# Mutations in a nanobody against bacteriohemerythrin

The target was bacteriohemerythrin from Treponemataceae.

Target sequence: MINVFKWDESLSTGFDEVDNQHKKLIRVIEDVHQAMEAADRDEADAGLKLAKDLKRLTDYTLYHFTEEEDLMRRNGFPGLESHKKEHEAFVAKITAQIKGLAASDAEASFQLYRFLGSWLLAHIARSDQEWAAFISQKA

Starting nanobody, numbered sequentially along the chain: QVQLQESGGGLVQAGGSLRLSCAASGNTSGIIFMGWYRQAPGKEREFVAGILLRSTRYADSVKGRFTISRDNAKNTVYLQMNSLKPEDTAVYYCAARPRLPIELYWGQGTQVTVSS

All structures, and all judgments of whether a mutation helped binding, came from computation rather than measurement.

## Round 1: threonine in place of Ile32

The binder received threonine in place of Ile32 in CDR1, and its predicted affinity held about steady. Isoleucine had rested against target Gln129, whereas threonine hydrogen-bonded to the backbone of target Ala125. Elsewhere, salt bridges from binder Arg57 to target Asp16 and from binder Arg99 to target Glu130 disappeared. Gains and losses may have balanced, and Ile32 stayed.

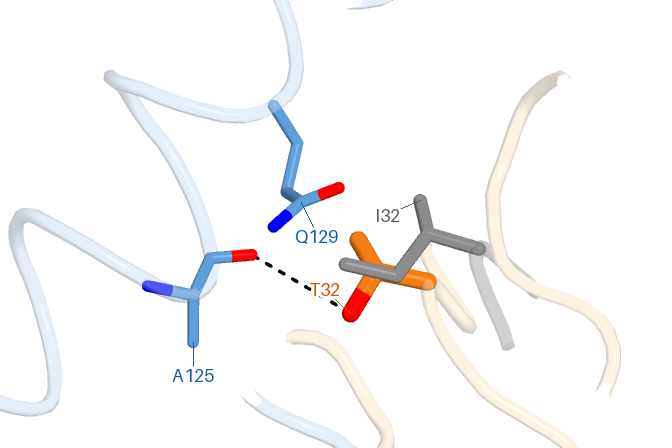
Threonine (new, orange) in place of Ile32 (old, gray), with target Ala125 and Gln129 (blue). The close-ups each come from a single predicted structure, whose polar contacts are dashed; only those that persist from model to model count as bonds in the text.

## Round 2: asparagine in place of Leu104

The sequence containing asparagine in place of Leu104 was predicted to bind more loosely. This CDR3 leucine had only grazed target Asp8 and Ser10, yet the variant could not be placed reliably on the target. Such light contact did not explain the loss, though a nonpolar side chain may have supported the loop. Leu104 was kept.

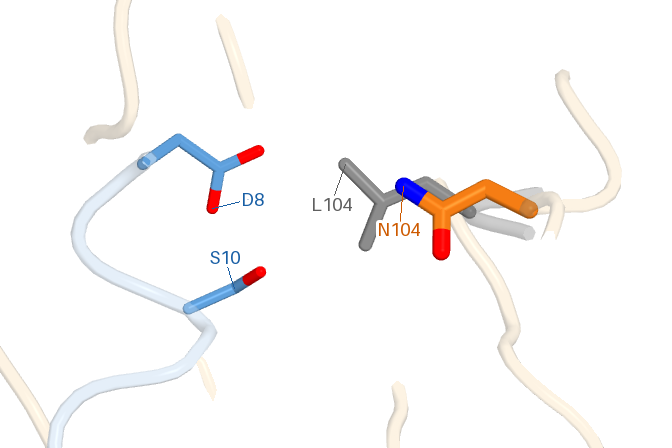
Asparagine in place of Leu104, with target Asp8 and Ser10.

## Round 3: asparagine in place of Arg57

With asparagine in place of Arg57 in CDR2, binding was expected to fall far below the running best. Arginine had formed salt bridges with target Glu9 and Asp16 and lain against Ser12, while the variant had no dependable binding geometry. Short, neutral asparagine probably could not serve this acidic patch, and Arg57 remained.

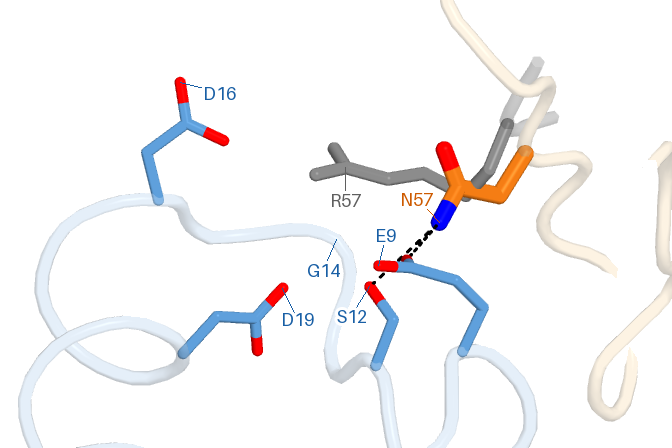
Asparagine in place of Arg57, with target Glu9, Ser12, Asp16 and Asp19.

## Round 4: glycine in place of Leu53

With glycine in place of Leu53 in CDR2, the modelled association improved greatly. Leucine had packed against target Ala133, whereas glycine only brushed Ala133, Ser136 and Gln137.

The gains in contact came at other positions. Binder Leu52 moved from target Ser12 to Thr13 and Gln129, and binder Ile32 reached target Glu130, although binder Leu100 left target Arg126. Removing bulk, or freeing the backbone, may have let the loop settle better against the helix. This design became the running best.

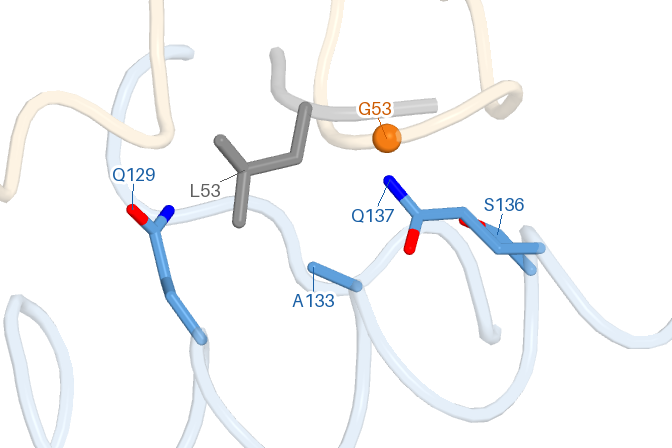
Glycine in place of Leu53, with target Gln129, Ala133, Ser136 and Gln137.

## Round 5: asparagine in place of Arg54, glycine in place of Leu100

Asparagine in place of Arg54 and glycine in place of Leu100 came together, and the binder's predicted hold tightened. In CDR2, Asn54 preserved arginine's backbone hydrogen bond to target Ser136 and its packing against Ser136 and Gln137. In CDR3, Leu100 had lacked a consistent partner, while the Gly100 backbone hydrogen-bonded to target Arg126.

Binder Arg99 also moved away from that arginine, possibly relieving repulsion between positive charges. Neither mutation could be credited alone, and both were carried forward.

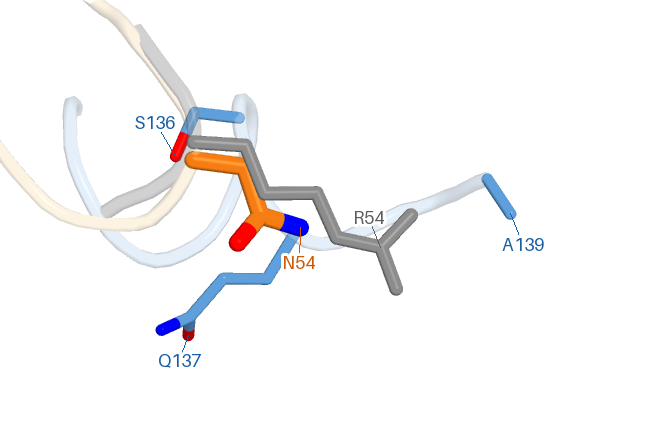
Asparagine in place of Arg54, with target Ser136, Gln137 and Ala139.

## Round 6: tryptophan in place of Phe33

Tryptophan in place of Phe33 in CDR1 raised the computed affinity. Both rings lay against target Ser10, so no new partner accounted for the gain. The larger indole may simply have covered that part of the target's loop-and-helix surface more fully. Trp33 joined the running best.

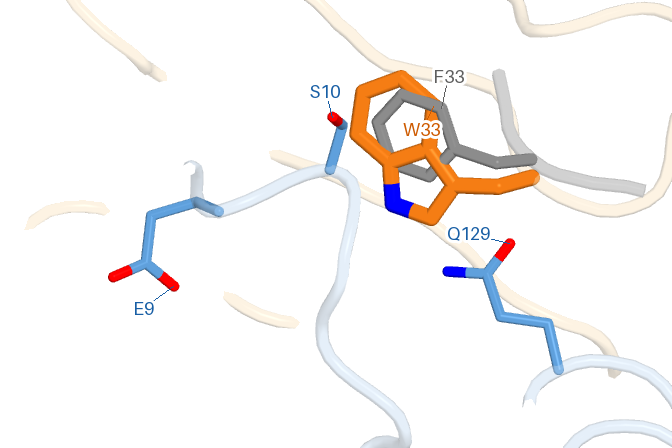
Tryptophan in place of Phe33, with target Glu9, Ser10 and Gln129.

## Round 7: serine in place of Arg97

The sequence containing serine in place of Arg97 was predicted to bind far more loosely. This CDR3 arginine had hydrogen-bonded to both the backbone and side chain of target Ser10 while resting against Ala125. The variant yielded no trustworthy arrangement, probably because serine was too short to link those parts of the target. Arg97 was retained.

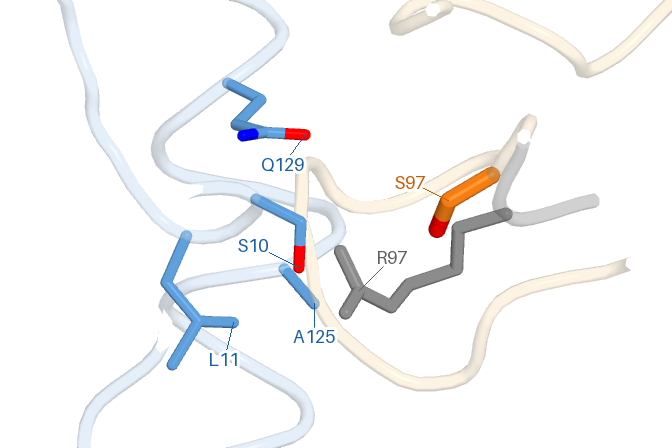
Serine in place of Arg97, with the variant laid onto the earlier design's pose beside target Ser10, Leu11, Ala125 and Gln129.

## Round 8: threonine in place of Leu52

Once threonine stood in place of Leu52, binding was expected to decrease relative to the running best. This CDR2 leucine had packed against target Thr13, Gln129 and Ala133, with a backbone hydrogen bond to Ser136. Threonine offered a hydrogen bond to Gln129 instead, apparently a poor exchange for that broad fit. The mutation was dropped.

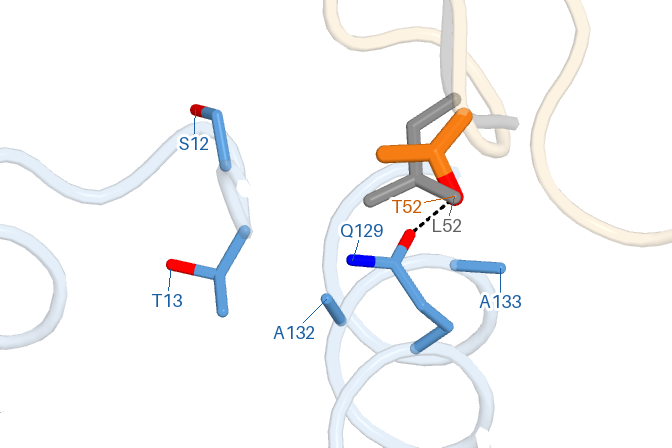
Threonine in place of Leu52, with target Thr13, Gln129 and Ala133.

## Round 9: arginine in place of Asn54

With arginine back in place of Asn54, the modelled association seemed to hold. The backbone hydrogen bond to target Ser136 and the packing against Ser136 and Gln137 were unchanged. A bond made through the main chain would plausibly tolerate either side chain. Asn54 stayed.

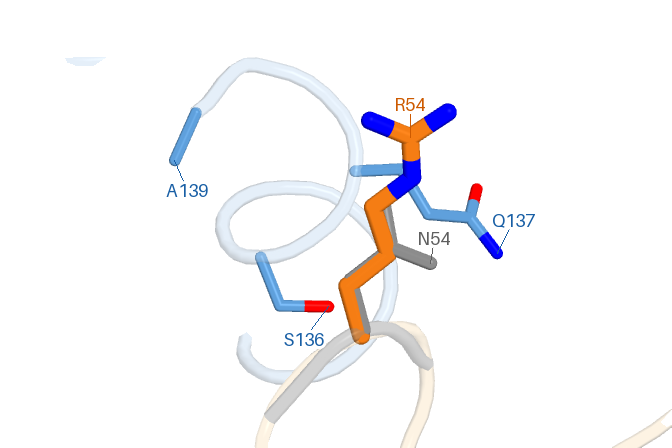
Arginine in place of Asn54, with target Ser136, Gln137 and Ala139.

## Round 10: proline in place of Leu52

The mutation was proline in place of Leu52, and the predicted hold became much looser. Proline lay against target Ser12, Thr13 and Gly14, giving up leucine's contacts with Gln129, Ala133 and Ser136. Binder Ile32 traded target Glu130 for Arg126, and binder Arg99 formed a salt bridge with Glu130.

Like threonine, proline seemed unable to span the gap between the target's loop and helix, and its rigid ring may also have distorted CDR2. Leu52 was kept.

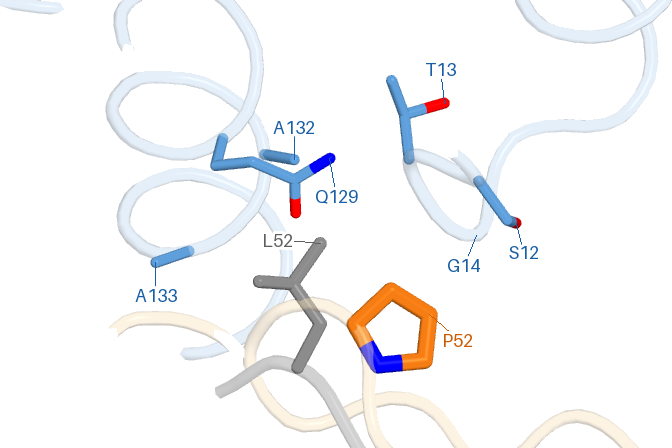
Proline in place of Leu52, with target Ser12, Thr13, Gly14, Gln129 and Ala133.

## Round 11: leucine in place of Ile102

The binder was given leucine in place of Ile102 in CDR3, and its computed affinity stayed about the same. Each isomer packed against target Leu121 and Ala122, suggesting that this nonpolar patch accepted either branching pattern. Ile102 remained.

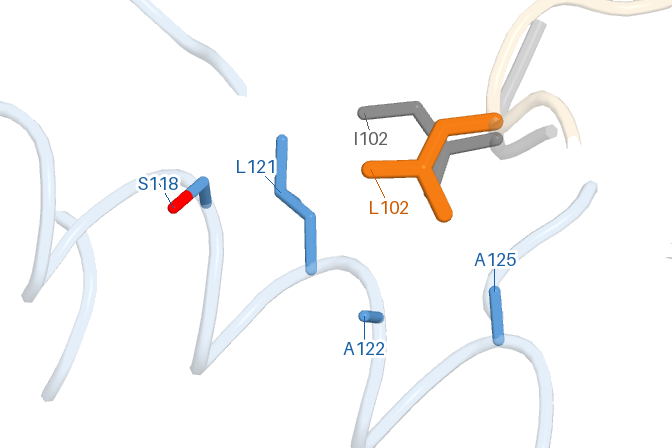
Leucine in place of Ile102, with target Leu121, Ala122 and Ala125.

## Round 12: asparagine in place of Arg97

The sequence containing asparagine in place of Arg97 was predicted to bind much more weakly. The binder shifted on the target, and Asn97 lay against target Arg114 instead of Ser10 and Ala125. Binder Ile32 lost target Glu130, and binder Asn54 lost its packing against target Ser136 and Gln137.

As with serine, a short polar side chain apparently could not replace arginine's reach and hydrogen bonding. The mutation was discarded.

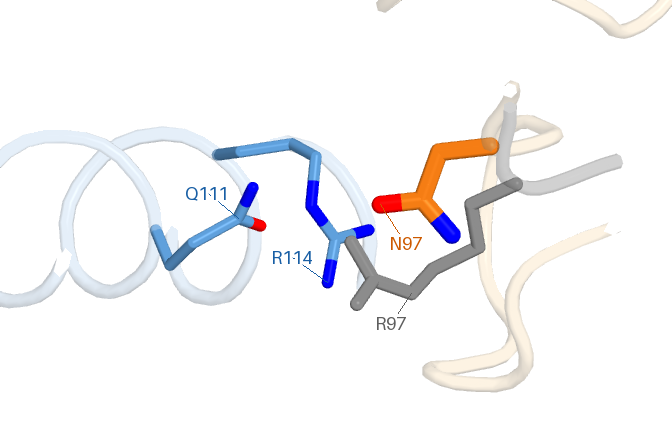
Asparagine in place of Arg97, with the old binder laid onto the new pose beside target Gln111 and Arg114.

## Round 13: tyrosine in place of Leu104

With tyrosine in place of Leu104, binding was expected to drop far below the running best. Tyrosine kept leucine's packing against target Ser10 and added hydrogen bonds to Asp8 and Ser10. Binder Arg97 also gained packing against target Ser10 and a hydrogen bond to Gln129.

These richer contacts did not explain the result. Since asparagine had also fared worse, the position may have needed a medium-sized, nonpolar side chain. Leu104 stayed.

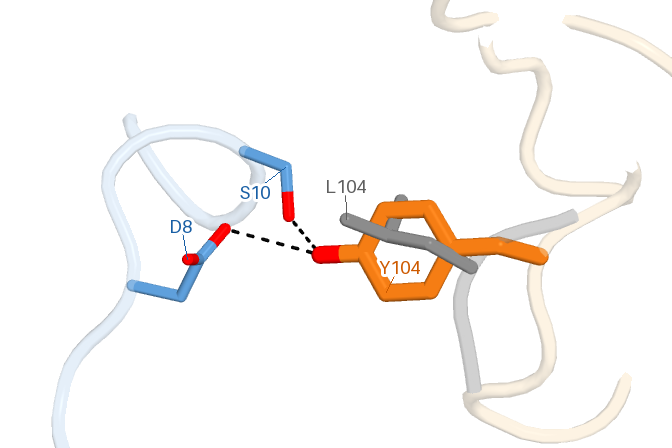
Tyrosine in place of Leu104, with target Asp8 and Ser10.

## Round 14: leucine in place of Gly100

With leucine back in place of Gly100, the modelled association was essentially unchanged. Glycine had by then been only skimming target Arg126, and leucine found no lasting partner. Neither mutation from round 5 therefore appeared essential when reversed singly in the Trp33 background. Gly100 was retained.

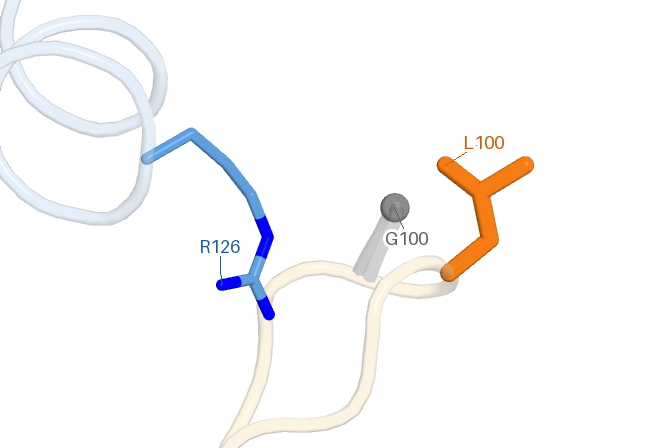
Leucine in place of Gly100, with target Arg126.

## Round 15: histidine in place of Asn54, leucine in place of Arg57

Histidine in place of Asn54 was paired with leucine in place of Arg57, and the predicted hold loosened. His54 kept the backbone hydrogen bond to target Ser136 and the packing against Ser136 and Gln137. Arg57 had hydrogen-bonded to and packed against target Ser12, with salt bridges to Asp16 and Asp19, whereas leucine merely grazed Glu9 and Ser12.

Losing the positive charge was a plausible cause, consistent with round 3, but the pairing left the blame uncertain. Neither mutation was kept.

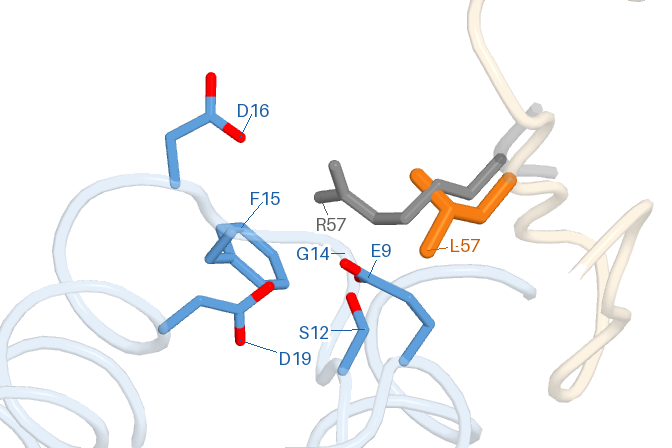
Leucine in place of Arg57, with target Glu9, Ser12, Asp16 and Asp19.

## The best design

The best design emerged in round 6 and carried Trp33, Gly53, Asn54 and Gly100. It was predicted to bind far better than the starting nanobody, with a confidently modelled interface.

Final sequence: QVQLQESGGGLVQAGGSLRLSCAASGNTSGIIWMGWYRQAPGKEREFVAGILGNSTRYADSVKGRFTISRDNAKNTVYLQMNSLKPEDTAVYYCAARPRGPIELYWGQGTQVTVSS

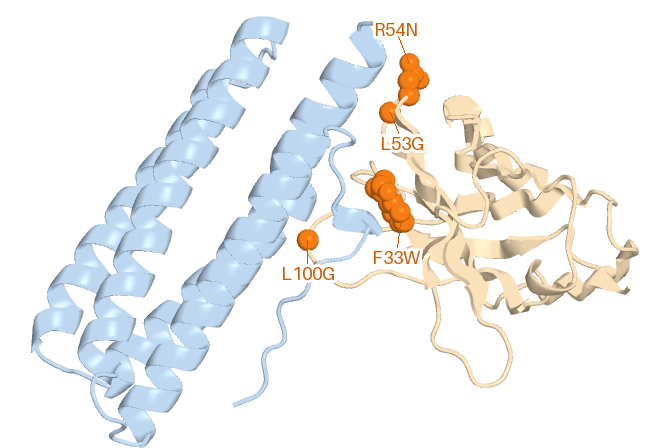
The whole final complex, with the target pale blue, the binder pale orange and side chains that differ from the start as orange spheres.

## What the target wanted

The predictions favored a binder spanning the target's Asp8 to Asp19 stretch and its helical face from Leu121 to Gln137. Long, positive side chains suited two binder positions: Arg57 at the acidic patch of target Asp16 and Asp19, and Arg97 between target Ser10 and Ala125. Binder Leu52 supplied nonpolar reach from target Thr13 to Gln129 and Ala133, with glycine preferred beside it at position 53. Near target Ser10, the predictions favored tryptophan at binder position 33 and leucine at 104.

Binder position 102 accepted isoleucine or leucine against target Leu121 and Ala122, and positions 32, 54 and 100 tolerated the single mutations tried. Binder framework residues Tyr37 and Phe47 met target Asp8 and Glu9, respectively, but were never varied.

The predictions argued against shortening either key arginine to a neutral residue, restoring leucine at binder position 53, or exchanging the leucines at 52 and 104 for polar or rigid residues, even where these offered new hydrogen bonds.